# Recognition of Cathepsin L by a Nanobody

The target is cathepsin L from *Geodia barretti*.

Target sequence: MSGSVAVPTGDEKELQAAVASVGPVAVAVDGRNKAFRYYSSGVYDASRCSSSNIQHAMVVTGYGTFSGKDYWLVKNSWGSHWGMEGYILMSRNQYNQCGIATDASYPTL

Starting nanobody, numbered sequentially along the chain: QVQLVESGGGLVQAGGSLKVSCAASGRTFSIYNMAWFRQAPGKEREFVSGINRYGSTYYADSVKGRFTISRDNTKNTVSLQMDSLKPEDTAVYYCAALELIGPVVFKPPLFEYWGQGTQVTVSS

In silico complex, binder last:
């Protein structure tokens, strides 16, 4: 099979399964919030980001739990000085927050 | 929830060896990526060595070739064998744990659980 596979829109369970099976999954999020731009650490939990107006491409590389909060480990493209060595922990299983699962896909080999 | 307790610290002469251990209690140890960090007085906590949940090992450049990390999922322990110790290795050594599927970023804010630390002092 060639091309790409789209994760079912907004389906964070299917996104988790994809990340566990293939590793990196391309996503787009609503990254317009100042809190995103100035992120430094912790689980990012934005109260006002869109699940549908997504414009910032990133790569989900993992997932886990921190202090009882489920998160996605997401690699940004802003260099290693931003966030945690270029990574952000984004809320997972919080109603497709910031559109993390809205337009997720991975390539087939 | 997991609790981490370090042991094995002490005073050793430069060039000597010491083994520190970290015992985990609570949840299943095998889901955690484990790391050792250290902190000397007046300095920031720095990465020393890590071992992910699959057994892959990682070392700070300053300790490569001298330190060996290992884990025992049946005893719920992670150990750090420290050889060829230098005065610069003097610090409190902390064990830390992280629940993550994916590549580990060895930075203190990512790690959820921490031990209280064990003192390692290397005399010249």
């Amino acid at each position: 099979m060639s091309g790409s596979v789209a994760v079912p829109t907004g389906d964070e369970k299917e996104l988790q399964a994809a990340v566990a099976s293939v590793g990196p999954v391309a996503v787009a999020v609503d990254g317009r919030n100042k809190a995103f731009r100035y992120y430094s650490s912790g689980v990012y939990d934005a109260s006002r980001c869109s699940s549908s107006n997504i414009q910032h491409a990133m790569v989900v590389t993992g997932y886990g739990t921190f202090s009882g909060k489920d998160y996605w480990l997401v690699k940004n493209s802003w260099g290693s000085h931003w966030g945690m060595e270029g990574y952000i922990l984004m809320s997972r299983n919080q109603y497709n927050q910031c559109g993390i699962a809205t337009d997720a896909s991975y390539p087939t080999l | 929830q997991v609790q981490l307790v370090e042991s094995g610290g002490g005073l050793v002469q430069a060039g000597g060896s010491l083994k520190v251990s970290c015992a985990a209690s609570g949840r299943t140890f095998s889901i955690y990526n484990m790391a050792w960090f250290r902190q000397a007085p007046g300095k920031e906590r720095e990465f020393v060595s890590g071992i992910n949940r699959y057994g892959s090992t990682y070392y700070a450049d300053s300790v490569k070739g001298r330190f060996t990390i290992s884990r025992d999922n049946t005893k719920n322990t992670v150990s750090l064998q420290m050889d060829s110790l230098k005065p610069e290795d003097t610090a409190v050594y902390y064990c830390a744990a992280l629940e993550l599927i994916g590549p580990v970023v060895f930075k203190p804010p990512l790690f959820e659980y921490w031990g209280q630390g064990t003192q390692v002092t290397v005399s010249s």

Nothing here was measured: all structures and binding effects come from a predictive model.

## The flanks of CDR3

According to the prediction, the K107R variant binds the target worse than its parent, the starting nanobody. K107, in the binder's CDR3 loop, rests against target E85 and forms a salt bridge with it. Arginine keeps the charge and the packing but loses the bridge, perhaps because its broader tip fits differently. The parent stays in place until a trial improves on it.

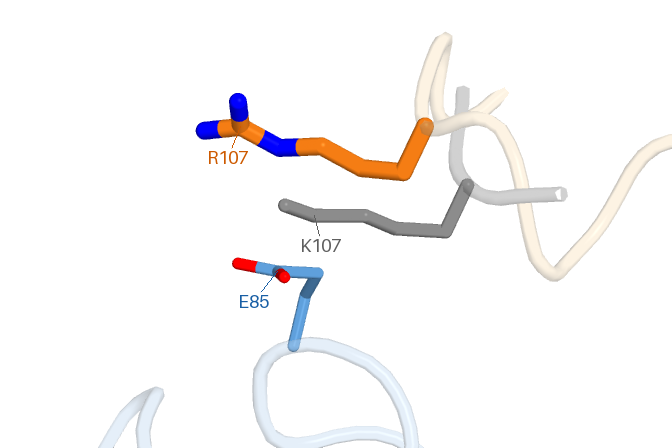
K107R beside target E85, with the old side chain gray, the new one orange and target residues blue. Each close-up shows one of several predicted models, with close polar atoms joined by dashes; some don't hold up in repeat predictions, and the text doesn't count them.

F111T+E112Q, applied to this binder, yields a far looser predicted complex. In the parent, F111 grazes target F66, while E112 packs against F66 and hydrogen-bonds to the backbone of target S67. The variant gives up both an aromatic ring and a charge. It cannot be placed reliably on the target, and the two effects cannot be separated.

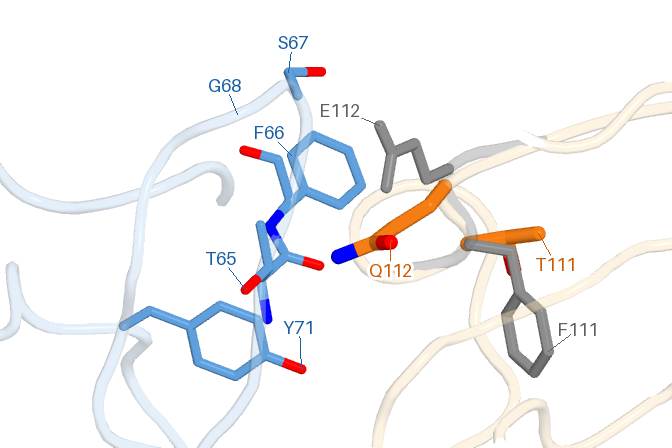
F111T+E112Q laid onto the parent's pose, near target F66, S67 and Y71.

In comparison to the parent, the binder carrying L98I shows a gain in predicted affinity. Leucine only brushes target Y71, whereas isoleucine, which branches closer to the backbone, packs against target F66. This hydrophobic contact seems to outweigh losses elsewhere: the packing of binder P103 on target T61, that of binder V105 on target E85, and the K107 salt bridge. L98I is carried forward.

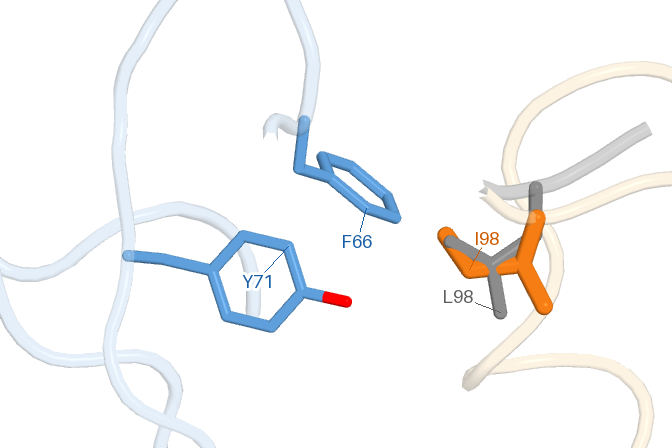
L98I beside target F66 and Y71.

## The target strand around Y63

L100W+P103Q, when compared with the parent, produces much weaker predicted binding. Binder L100 nestles among target G62, Y63, Y71 and L73, while P103 lies just within reach of target T61 and L73. The variant has no dependable binding position. Tryptophan may be too bulky for the leucine's site, though the loss of proline could contribute.

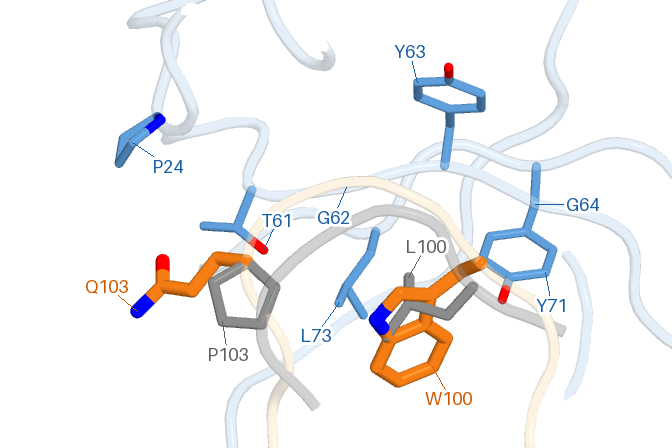
L100W+P103Q near target T61, G62, Y63, Y71 and L73.

Put simply, I101H+L110F is predicted to make this binder stick more tightly. H101 preserves the isoleucine's packing and main-chain hydrogen bond with target Y63, and also reaches target A20. F110 keeps the leucine's contacts with target M84 and E85 and adds Y87, a natural partner for an aromatic ring. Either substitution could account for the gain, and both join the parent.

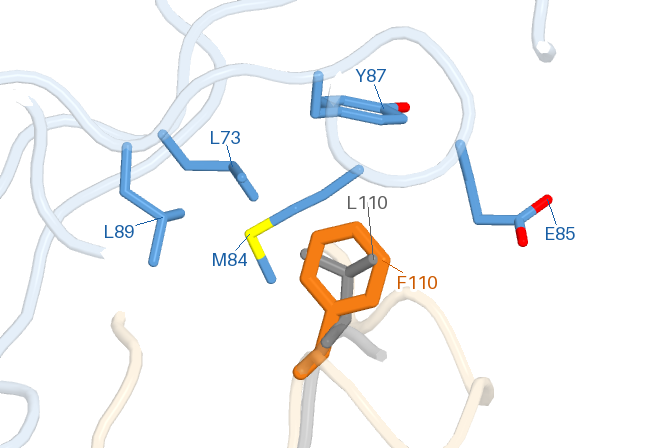
L110F among target L73, M84, E85, Y87 and L89.

G102A+F111L renders the binder far less potent in the model. Both original residues make only glancing contacts, G102 with target T61 and G62 and F111 with target F66, yet the variant's placement becomes uncertain. One or both may matter for loop shape, since glycine allows backbone angles that alanine disfavors and a phenylalanine can brace a loop from within.

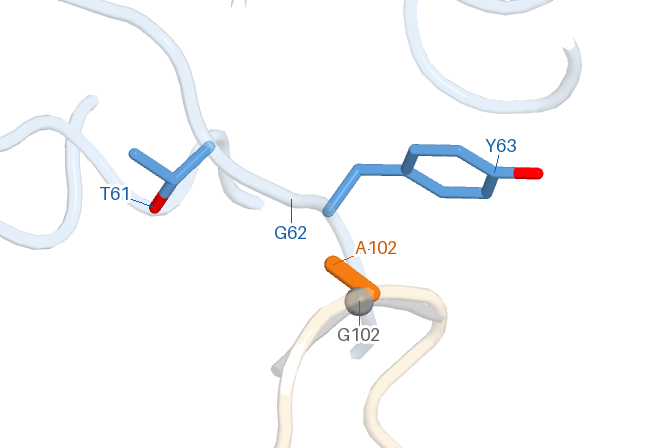
G102A beside target T61, G62 and Y63.

## The surface from T61 to Y71

The I98V variant is predicted to bind about as well as the parent. Valine, one carbon shorter, only skims target F66 and Y71, where isoleucine packs against F66. That packing therefore appears dispensable, and the branching the two residues share may matter more. The parent keeps I98.

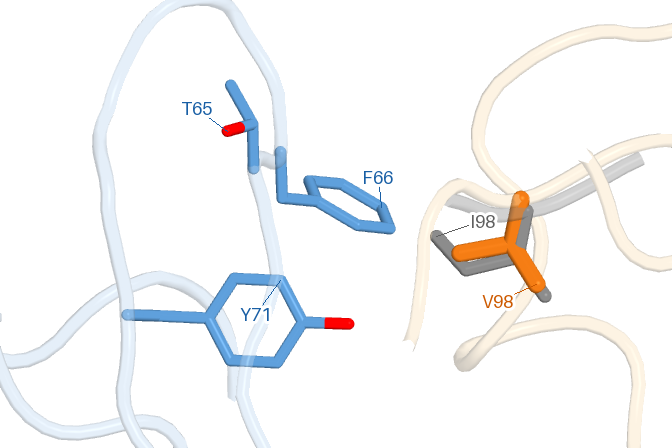
I98V near target T65, F66 and Y71.

Applied to the parent, P103S+K107R yields a looser binder in the model. S103 replaces proline's faint contacts with a main-chain hydrogen bond to target T61, R107 forms a salt bridge with target E85, and binder F110 gains contact with target L73. These additions do not explain the decline. Arginine at 107 has now accompanied weaker predicted binding both with and without the bridge.

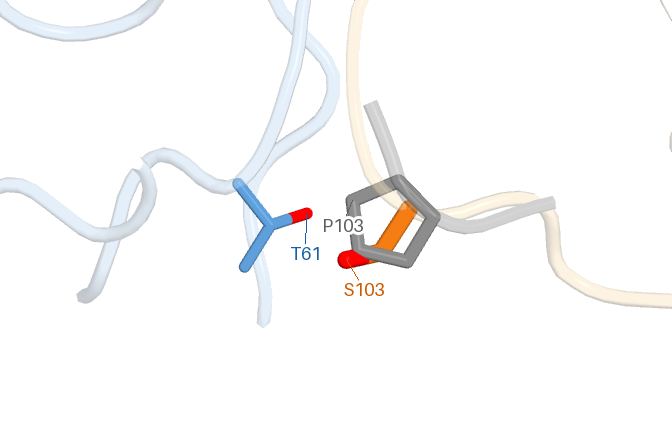
P103S beside target T61.

Relative to the parent, the binder carrying L100A shows a large loss of predicted affinity. In place of leucine's close fit with target G62, Y63, Y71 and L73, alanine makes only marginal contact with Y63, G64 and Y71. Binder E99 also loses its backbone hydrogen bond to target Y71, and H101 leaves target A20, although P103 settles against target T61. The leucine appears to be a hydrophobic anchor that also positions its neighbors.

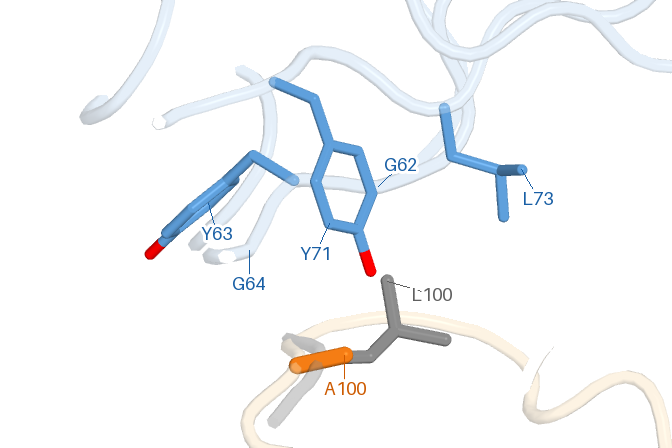
L100A among target G62, Y63, G64, Y71 and L73.

I98V+E99T produces looser computed binding than the parent. V98 slips away from target F66 and only grazes Y71. T99 loses the backbone hydrogen bond that E99 makes to target Y71, leaving light contact with Y63 and T65. Because I98V alone is neutral in this parent, E99T is the likelier cause, perhaps because threonine's branching shifts the main chain.

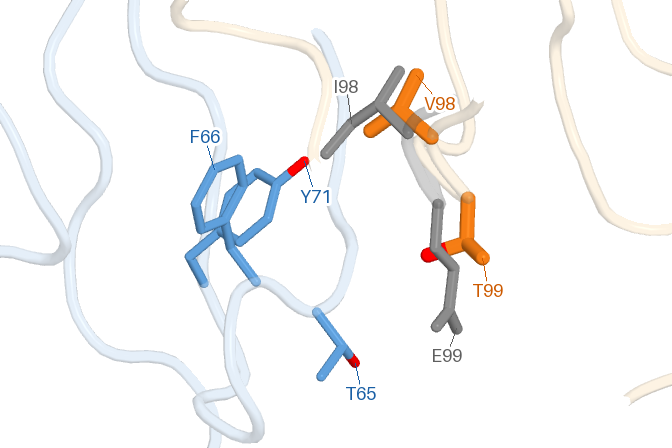
I98V+E99T near target T65, F66 and Y71.

In plain terms, E99D+E112D is expected to make the binder hold the target more tightly. D99 retains the bond to target Y71 and adds a main-chain hydrogen bond with target T65. D112 keeps the F66 packing and the bond to the S67 backbone, and makes another to S67. Binder F110 also reaches target L73. The shorter acids may let the loop sit closer without changing its charge, though neither is tested alone. Both are carried forward.

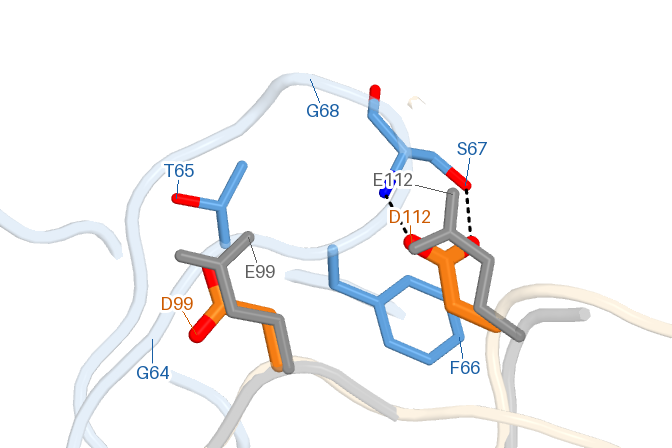
E99D+E112D beside target G64, T65, F66, S67 and G68.

## The patch around M84 and Y87

V105I+F110Y renders the binder less potent, according to the model. I105 adds target L73 to valine's contact with Y87. Y110 keeps the phenylalanine's packing against target L73, M84, E85 and Y87, and hydrogen-bonds to the M84 backbone. The contacts alone do not account for the loss, though partly burying a hydroxyl can cost more than its new bond repays.

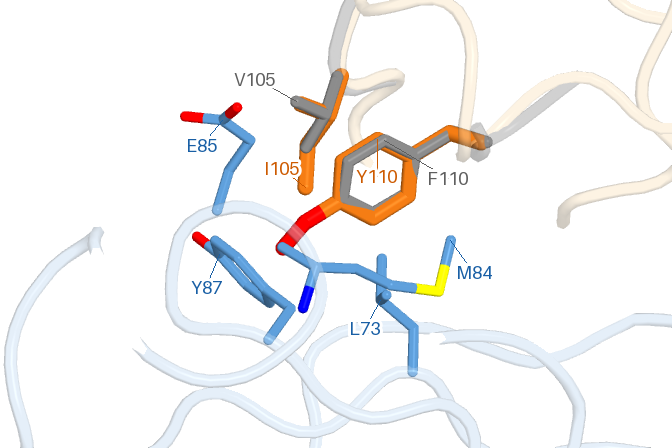
V105I+F110Y among target L73, M84, E85 and Y87.

According to the prediction, the P103R+V105I variant binds much like the parent. Arginine, like proline, stays at the fringe of target T61 and L73, and isoleucine, like valine, lies against target Y87. Both positions seem to have some latitude, which points toward F110Y as the cost in the previous trial. Neither substitution is kept.

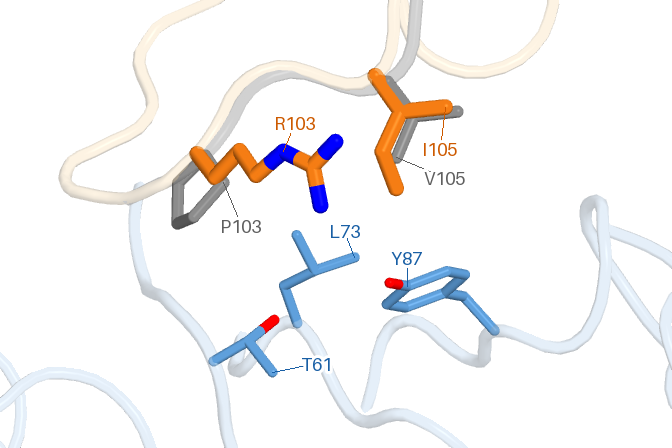
P103R+V105I near target T61, L73 and Y87.

L100G+F110W yields a much looser modelled complex. Glycine removes the side chain that fits between target Y63, Y71 and L73, while tryptophan enlarges the ring lying against target M84 and Y87. No trustworthy arrangement emerges. Given the result with L100A, losing the leucine could be enough, so this trial says little about tryptophan at 110.

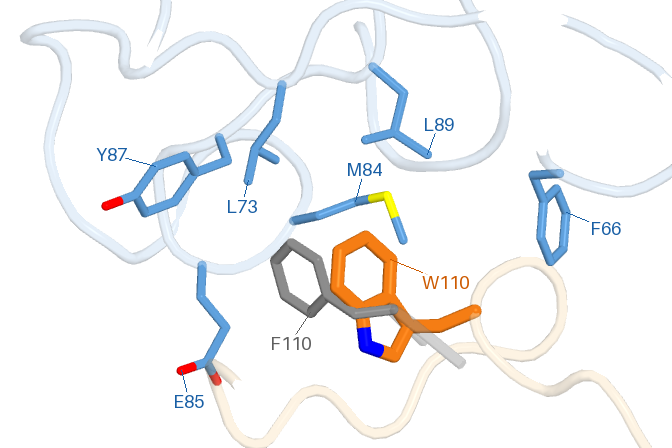
F110W near target F66, L73, M84, E85, Y87 and L89.

Compared with the parent, the binder carrying I98Y+K107I shows a steep drop in predicted affinity. Y98 gives up the packing on target F66 and only brushes Y71. I107 adds target M84 to lysine's contact with E85, but puts a nonpolar group beside that acid. Binder F110 trades target E85 for L89, while P103 and P109 gain contact with target T61 and M84, respectively. An oversized residue at 98, the lost charge at 107, or both may be responsible.

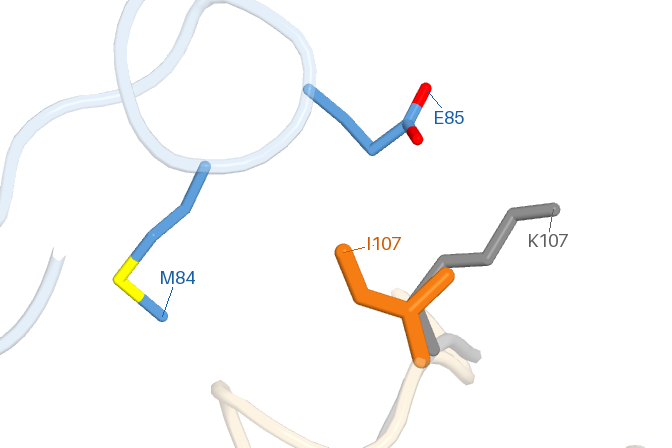
K107I beside target M84 and E85.

## The base of CDR3

F111I produces weaker predicted binding than the parent. Both side chains make only slight contact with target F66, so the differences lie elsewhere: binder I98 loses its packing on F66 and V105 its packing on target Y87, while P109 gains target M84. This suggests that F111 acts indirectly, holding CDR3 in shape.

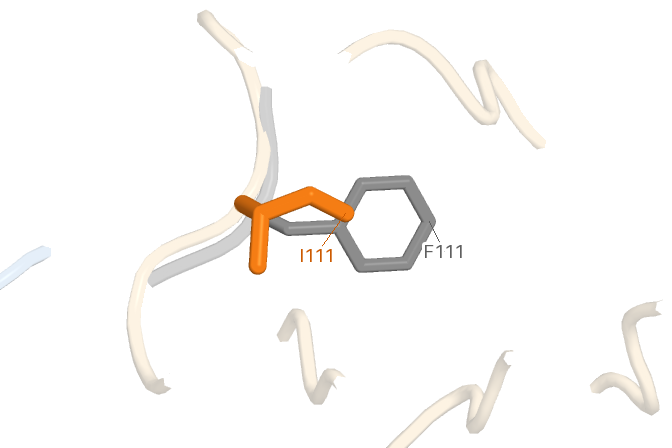
F111I, with no target residue close enough to be drawn.

Put simply, P103R+F111Y is predicted to make the binder stick far less tightly. The parent's P103 and F111 lie at the margins of the interface, near target T61 and F66 respectively, yet the variant cannot be positioned with confidence. Since P103R is tolerated alongside V105I, suspicion falls on F111Y, whose hydroxyl may disturb the loop's internal packing.

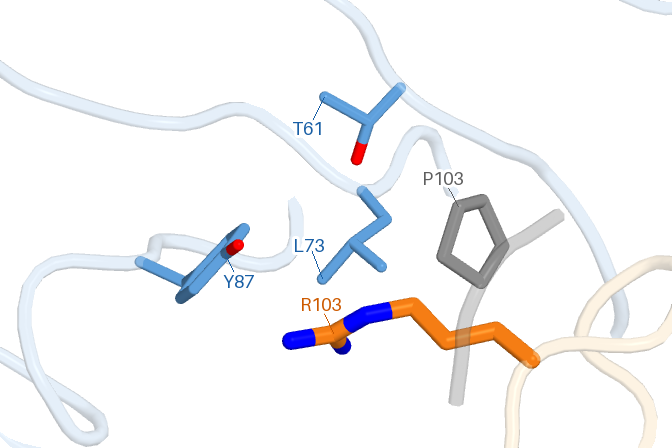
P103R laid onto the parent's pose, near target T61, L73 and Y87.

## The assembled interface

The best design carries L98I+E99D+I101H+L110F+E112D. It is predicted to bind far better than the starting nanobody, and its interface is modelled with confidence.

Final sequence: QVQLVESGGGLVQAGGSLKVSCAASGRTFSIYNMAWFRQAPGKEREFVSGINRYGSTYYADSVKGRFTISRDNTKNTVSLQMDSLKPEDTAVYYCAAIDLHGPVVFKPPFFDYWGQGTQVTVSS

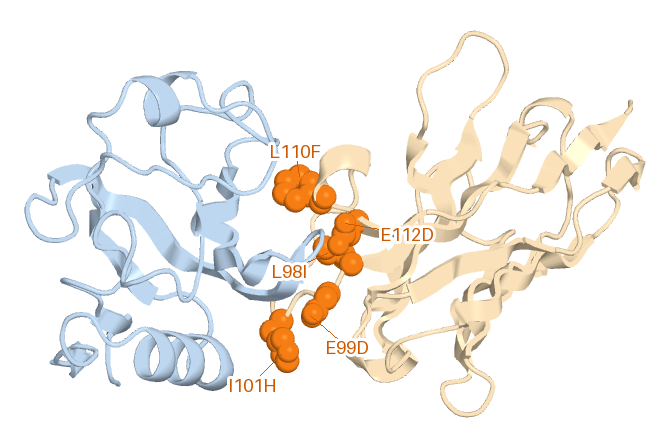
The final complex, with the target pale blue, the binder pale orange and the substituted side chains as orange spheres.

The predictions favor a CDR3 anchored by leucine at 100, among target G62, Y63, Y71 and L73. On either side, binder D99 and H101 pair their backbones with target T65 and Y63. A compact, branched hydrophobic residue suits 98, beside target F66, and the best combination has a short acid at 112, bonded to target S67. On the adjoining patch, the model favors phenylalanine at 110 against target L73, M84, E85 and Y87, with valine or isoleucine at 105 and lysine at 107.

The clearest changes to avoid are shrinking L100, placing arginine at 107 and replacing F111, which seems to support the loop while making little contact itself. Threonine at 99, tyrosine at 98 or 110, tryptophan at 100 and alanine at 102 are also suspect, though each appears only in a pair. Extra hydrogen bonds or salt bridges do not by themselves ensure tighter predicted binding to this target.